The target is a putative lipoprotein from Enterobacterales.

Target sequence: MPPHTKHSLLVPPDIIDRKKKITLEPQFLGDKHIIPNERTINNLVIVEIKPEFQSEFRNIVLPEMVESLKVEKGVLAMYAGTDSETPKRWYFYEIYASEEDYQLHRQTLHFLDYLRQTAHMSTSKDAIPVKPVFLRNKGGIKQDPHR

Starting binder sequence: MSSEAKFLLEQIEEVSEMFKKNSEGKSKDKEKRIEQIEQYIAVLNDLIRELRKAMREEEEREQ

Structure prediction before any mutation:
């Protein structure tokens, strides 16, 4: 019994998404394989980075996050920020489609390369599993013309 | 042992566990698997180097 509401609340709008059967289902997180459920992994990761490595760490971790989002279908979201009062403290909020996808992420060459480059930069790391209560965003403009 | 050395040991253990889990996986691409192994070794070597540095600095402070 389908509801009248759209099932995908995380759908990025595509400029051509309604034409080609790009099938907003995959792009909207309307694909049931993308929709968060009890198997979805949410992590809050708190990393303390040595002051002398702040700029270098940023230049390494951000491209790694971009690559993860680009090539790993099981990486649903990644956000990063620093504490406003204590810039050495980094917050990462990560959403993976499943435990299996989380483990696959940790086996990628881009993740391992990140670990290799930053092994000496941190003083602590805490990965806190999160039960999400509310996950919505306004989405972004995505040009995904894959035919 | 310093808190830095303790943290580095914890990181070595975590990476070693990741390596073990990767070895238990079914290999489908032998060249990719070799590259992954090389990266695990490189990460561990870098961590060991940092551990030596941390322990040497700790010893110097105690002199």
């Amino acid at each position: 019994m389908p509801p009248h509401t759209k099932h995908s609340l995380l759908v990025p709008p595509d400029i051509i998404d309604r034409k080609k059967k790009i099938t907003l289902e995959p792009q909207f997180l309307g694909d049931k394989h993308i929709i968060p459920n009890e198997r979805t992994i949410n992590n809050l990761v708190i990393v303390e980075i040595k002051p002398e490595f702040q700029s270098e760490f940023r230049n390494i971790v951000l491209p790694e996050m971009v690559e993860s989002l680009k090539v790993e279908k099981g990486v649903l979201a990644m956000y990063a920020g620093t504490d406003s009062e204590t810039p050495k403290r980094w917050y990462f909020y990560e959403i993976y489609a499943s435990e299996e996808d989380y483990q696959l992420h940790r086996q990628t060459l881009h993740f391992l390369d990140y670990l290799r480059q930053t092994a000496h930069m941190s003083t602590s790391k805490d990965a806190i599993p999160v039960k999400p209560v509310f996950l919505r965003n306004k989405g972004g403009i995505k040009q995904d013309p894959h035919r | 042992m310093s808190s830095e050395a303790k943290f580095l040991l914890e990181q070595i253990e975590e990476v070693s566990e990741m390596f073990k889990k990767n070895s238990e996986g079914k290999s489908k691409d032998k060249e990719k698997r070799i590259e992954q192994i090389e990266q695990y070794i490189a990460v561990l070597n870098d961590l060991i180097r940092e551990l030596r540095k941390a322990m040497r600095e700790e010893e110097e402070r105690e002199q």

All structures and changes in binding described here are computational predictions, and none has been confirmed by measurement.

The first mutant carries E14R, in helix 1 of the binder, where the original glutamate forms a salt bridge with target R106. With this edit in place, the binder is predicted to bind worse than the starting sequence. The mutant cannot be placed reliably on the target, so its contacts are unknown, but repulsion between the new arginine and R106 is a likely cause. The starting design remains the parent sequence.

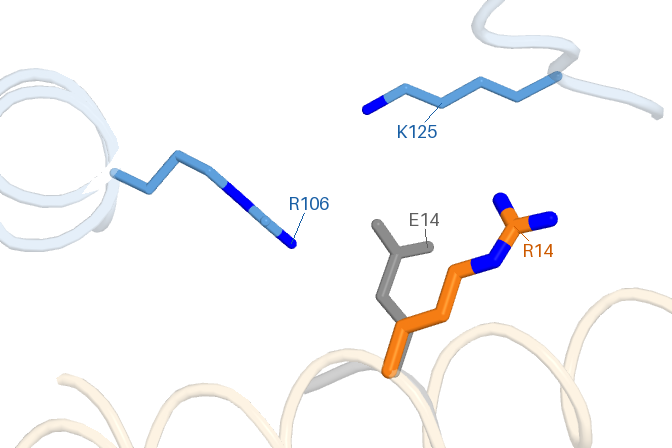
E14R is shown with target R106 and K125, with the old side chain in gray, the new one in orange and target residues in blue. Only one of the repeated predictions is pictured each time, with dashes for its possible hydrogen bonds; the text counts only contacts that most of the models share.

Y40M/D46A changes two positions in helix 2, where Y40 rests against target L112 and D46 only grazes target R116. The pair appears highly beneficial to predicted binding. M40 keeps the L112 contact and also reaches target Q107, while A46 lightly touches target R116 and A119. Elsewhere, binder Q36 gains packing against Q107 and binder M18 loses target F111. A flexible methionine may fit this surface better than a ring, and alanine favors a helix more than aspartate does, but neither edit can be credited alone. Both enter the parent sequence.

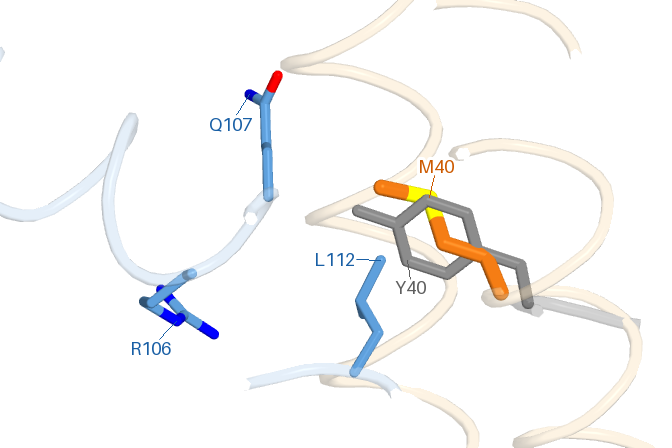
Y40M is shown with target R106, Q107 and L112.

Q11M replaces a helix 1 glutamine that has no consistent contact with the target in the parent sequence. If this edit is made, the binder is expected to bind about equally well. M11 brushes target L115 and K125, and binder E14 no longer packs against target R106. The new contacts are probably too slight to add much, and the edit is not kept.

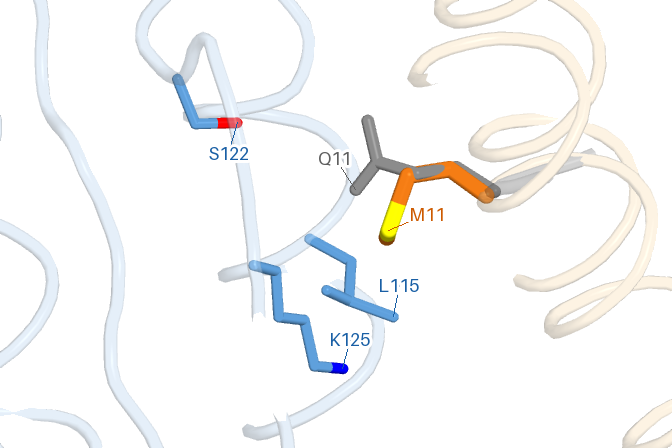
Q11M is shown with target L115, S122 and K125.

E14I/E35R replaces a glutamate in each helix. In the parent sequence, E14 lies against target R106 and forms salt bridges with both R106 and target K125, while E35 rests on target L109. With both edits in place, modelled binding is about the same. I14 makes only marginal contact with R106, and R35 still rests on L109. Unless the edits offset each other, the salt bridges are dispensable, which suggests that E14R suffers mainly from its added positive charge. The parent sequence is unchanged.

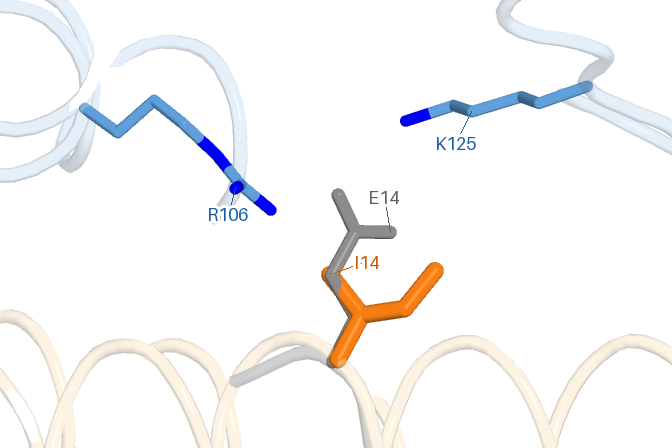
E14I is shown with target R106 and K125.

L47Y alters the helix 2 residue that sits against target A119. The edit appears beneficial to computed binding. Y47 keeps that contact, binder V43 gains one with target L112, and the salt bridge from binder E4 to target K50 is lost. The larger ring may cover the surface around the small alanine more fully, or settle helix 2 a little differently. L47Y is carried forward.

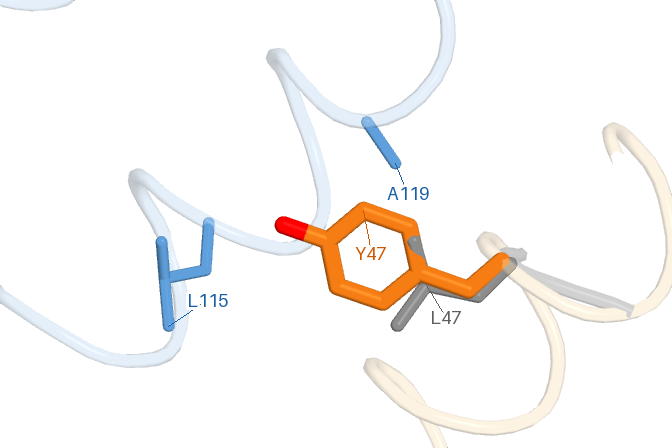
L47Y is shown with target L115 and A119.

M18L changes a helix 1 residue that packs against target R106. With this substitution, the binder is expected to bind better. L18 stays against R106, binder N22 gains a backbone hydrogen bond with target Q107, and binder E14 loses its salt bridge to R106. Leucine is less flexible than methionine and may meet the aliphatic part of the arginine at a lower entropic cost. M18L joins the parent sequence.

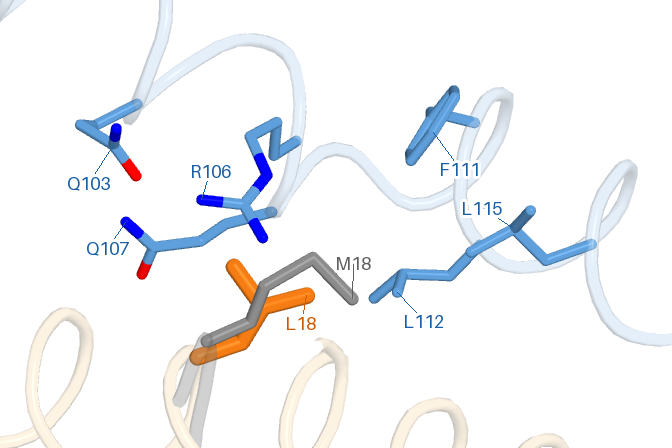
M18L is shown with target Q103, R106, Q107, F111, L112 and L115.

Q11E puts an acid in place of a glutamine that now forms a hydrogen bond with target K125. With Q11E in place, predicted binding is essentially unchanged. E11 forms a salt bridge with the same lysine. One polar interaction replaces another, and the cost of desolvating the charge may cancel the added attraction. Q11 is retained.

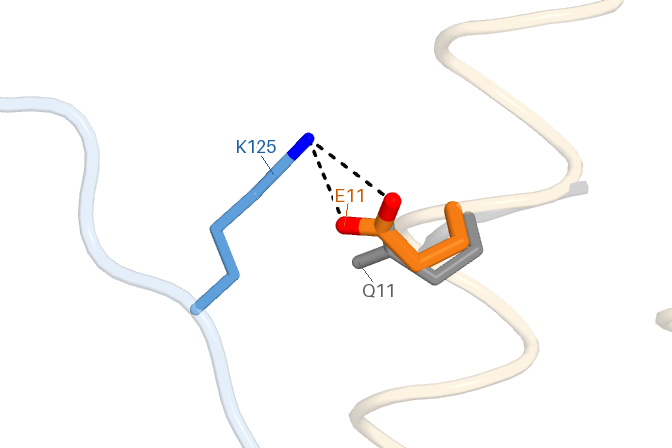
Q11E is shown with target K125.

F7D/E35W combines edits in both helices. F7 lies across target S122, T123, S124 and K125, where a loop runs into a strand, and E35 contacts target L109. The combination appears severely detrimental to modelled binding. No reliable bound arrangement emerges. Exchanging a broadly packed ring for a short, charged side chain is the likelier cause, although the bulky tryptophan may contribute and the effects are not separated. Neither edit is kept.

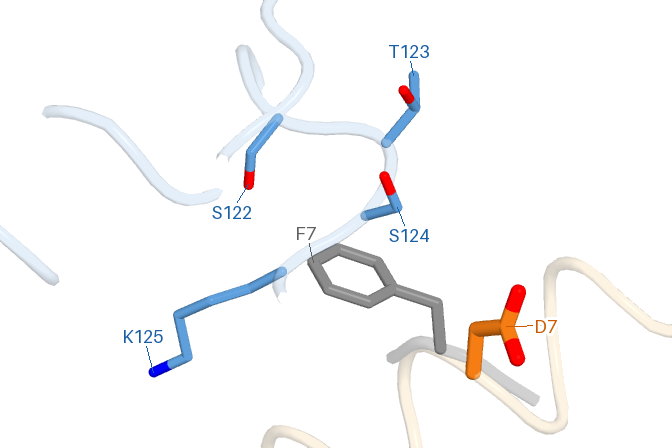
F7D is laid onto the pose of the parent sequence, with target S122, T123, S124 and K125.

Y47D replaces the helix 2 tyrosine that covers target A119. If this edit is made, the binder is predicted to bind far worse. Its placement on the target becomes uncertain. Leucine and tyrosine both offer the alanine a nonpolar surface, whereas aspartate would probably leave it uncovered and bring an unpaired charge close by. Y47 stays.

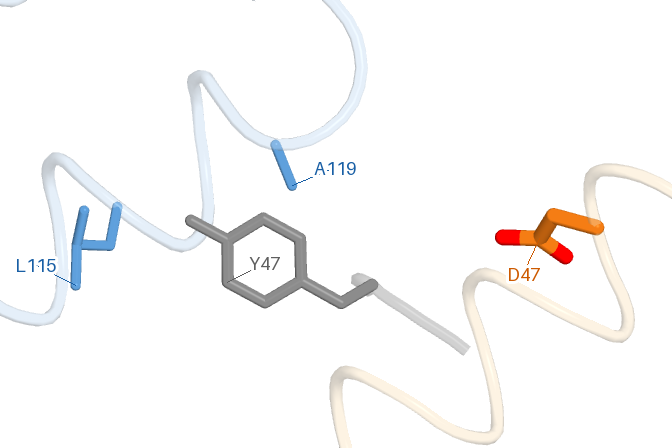
Y47D is laid onto the pose of the parent sequence, with target L115 and A119.

Q36R changes a helix 2 glutamine that packs against target Q107 and hydrogen bonds to its backbone. With arginine here, the binder is modelled as binding worse. R36 touches target Q107 and L109 but lacks the backbone bond, and binder N22 also loses a hydrogen bond to Q107. The added packing apparently does not make up for these polar contacts, and the edit is dropped.

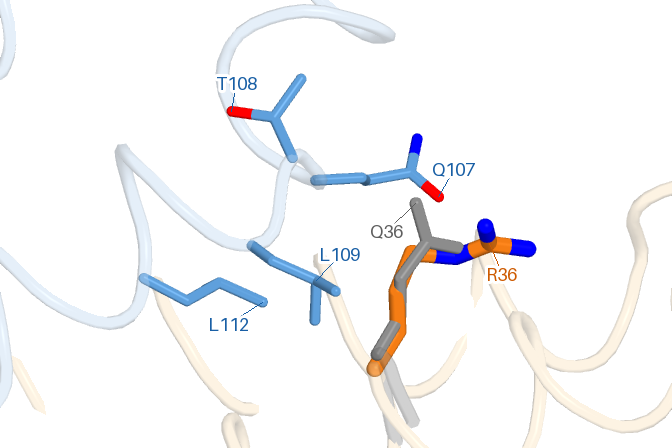
Q36R is shown with target Q107, T108, L109 and L112.

Q11F introduces an aromatic ring at the helix 1 position that hydrogen bonds to target K125. The edit appears strongly detrimental to predicted binding. The complex is too uncertain for contacts to be assigned. Since methionine and glutamate are tolerated here, albeit methionine in an earlier parent sequence, the rigid bulk of the ring is a more plausible cause than the loss of polarity alone. The parent sequence keeps Q11.

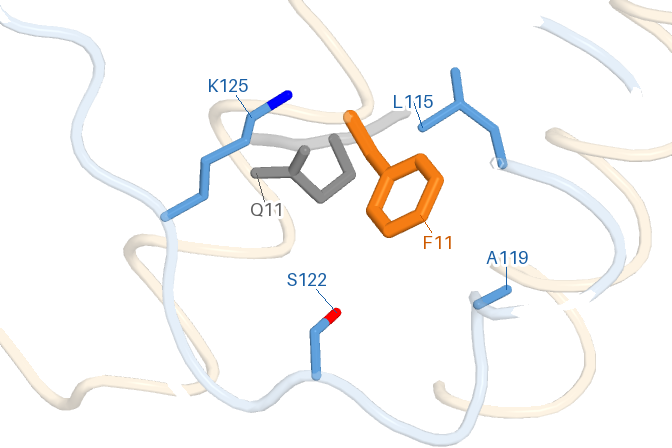
Q11F is laid onto the pose of the parent sequence, with target L115, A119, S122 and K125.

E50K reverses the charge of a helix 2 residue that leans on target H120. If the charge is reversed, the binder is expected to bind much worse. The new lysine still contacts H120 but lies close to the target's own K50, and the hydrogen bond between binder Q11 and target K125 disappears. Repulsion between the two lysines at position 50 is the likely explanation. E50 is retained.

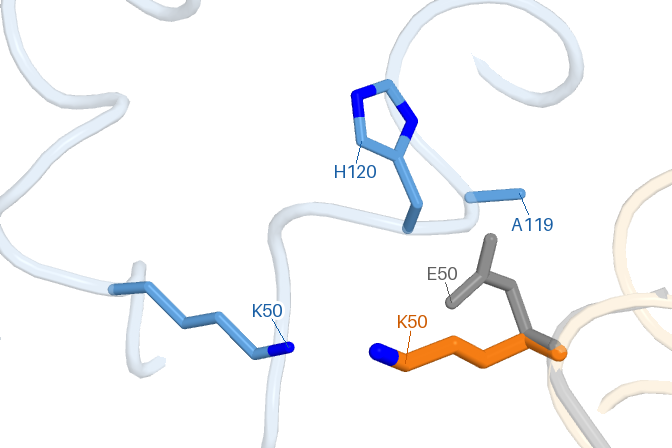
Binder edit E50K is shown with target K50, A119 and H120.

L8M alters a helix 1 leucine that only skims target A119. With L8M in place, computed binding is about the same. M8 makes glancing contact with target A119 and S122. Both side chains seem too peripheral to contribute much, and the edit is not adopted.

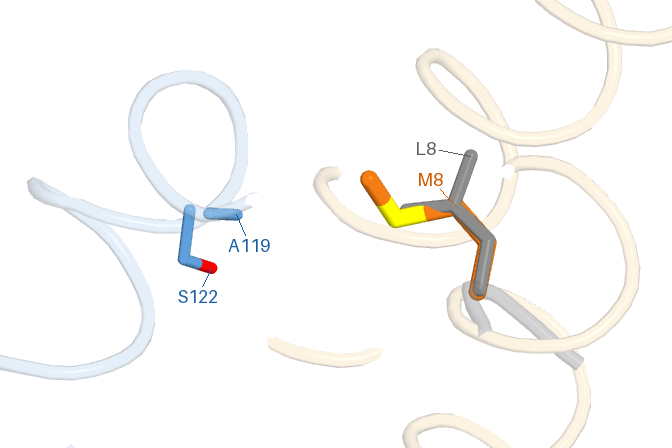
L8M is shown with target A119 and S122.

E35A shortens the helix 2 side chain that rests on target L109. The edit appears inconsequential for predicted binding. A35 still contacts L109, which suggests that this packing needs only the atoms nearest the backbone and that the carboxylate adds little. The parent sequence is unchanged.

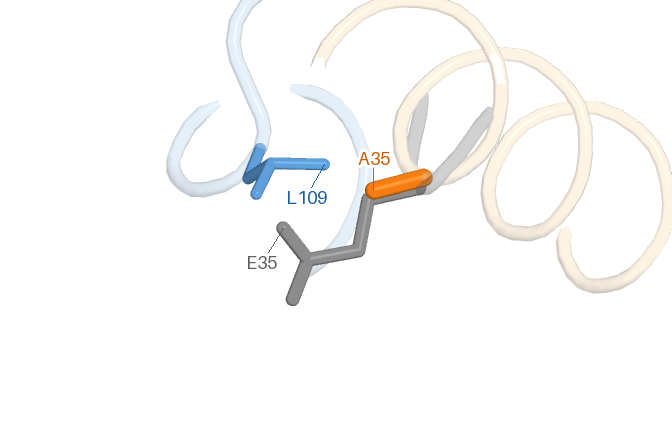
E35A is shown with target L109.

S3Q/E14D changes two helix 1 residues: S3, which has no persistent target contact, and E14, which now forms a salt bridge with target K125. If both edits are made, the binder is expected to bind about as well as before. Q3 likewise finds no stable partner, and D14 trades the salt bridge for a backbone hydrogen bond with target R106. Binder Q11 also loses its hydrogen bond to K125, so polar contacts with this lysine seem to matter little. Neither edit is carried forward.

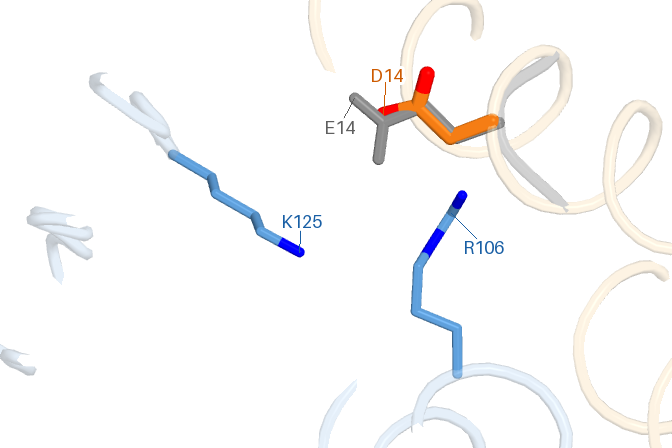
E14D is shown with target R106 and K125.

N22Y replaces a helix 1 asparagine that hydrogen bonds to target Q107 through both backbone and side chain. With tyrosine in place, the binder is predicted to bind worse. Y22 packs against Q107 without either bond, and binder L18 gains packing on Q107 while binder Q36 loses it. Binder K21 leaves target Q103 and comes near the positively charged target R106. The lost hydrogen bonds and the meeting of like charges probably both contribute, and N22 is kept.

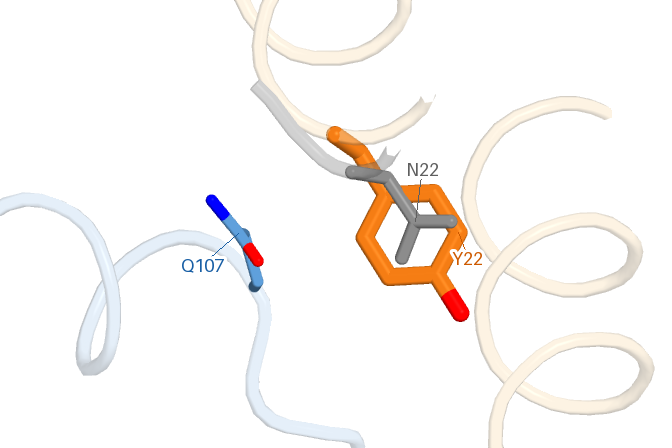
N22Y is shown with target Q107.

L18D/Y47P changes the binder residues that lie against target R106 and A119, respectively. The pair appears highly detrimental to computed binding. No dependable model of the complex is obtained. Proline probably distorts helix 2 as well as removing the ring, and aspartate gives up nonpolar packing even though it could in principle pair with R106. The loss cannot be assigned to either edit, and both are discarded.

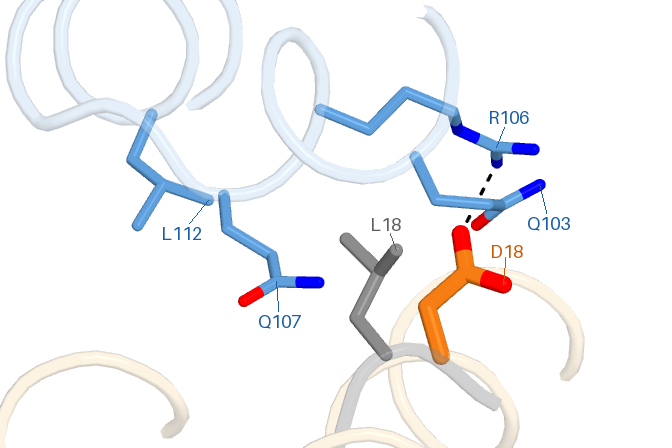
L18D is laid onto the pose of the parent sequence, with target Q103, R106, Q107 and L112.

The best design overall is M18L/Y40M/D46A/L47Y. Its interface is modelled with confidence, and it is predicted to bind far better than the starting binder.

Final binder sequence: MSSEAKFLLEQIEEVSELFKKNSEGKSKDKEKRIEQIEQMIAVLNAYIRELRKAMREEEEREQ

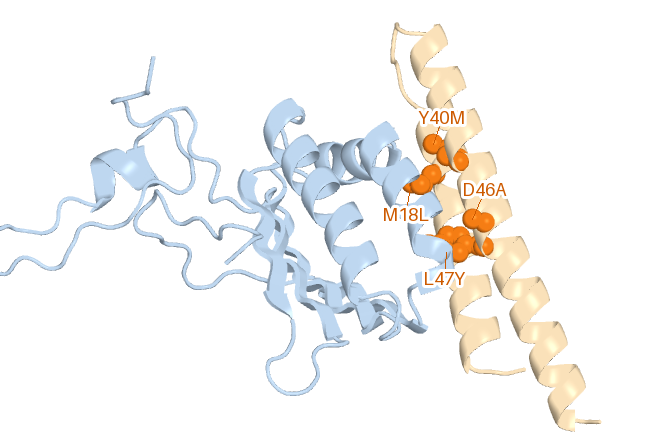
The final complex is shown with the target in pale blue, the binder in pale orange and the side chains that differ from the start as orange spheres.

The predictions favor a binder that covers the target's helical surface with nonpolar side chains: L18 against target R106, M40 against target Q107 and L112, V43 against target L112, L115 and R116, and Y47 over target A119. The gains from L18 and Y47 are each seen in isolation, whereas M40 and A46 are supported only as a pair and V43 only by its contacts. The ring of binder F7 on target S122 to K125 probably helps as well. Around target Q107, the predictions favor the hydrogen bonding amides N22 and Q36 over the larger replacements tried, and near target K50 they favor glutamate over lysine at binder position 50.

Binder positions 3, 8 and 35 tolerate some change, position 14 accepts an acid or isoleucine, and position 11 accepts flexible, unbranched side chains. The predictions disfavor positive charge at binder positions 14 and 50, a rigid ring at 11 and aspartate at 47. On the evidence of paired edits only, aspartate at 7 or 18 and proline at 47 are also best avoided.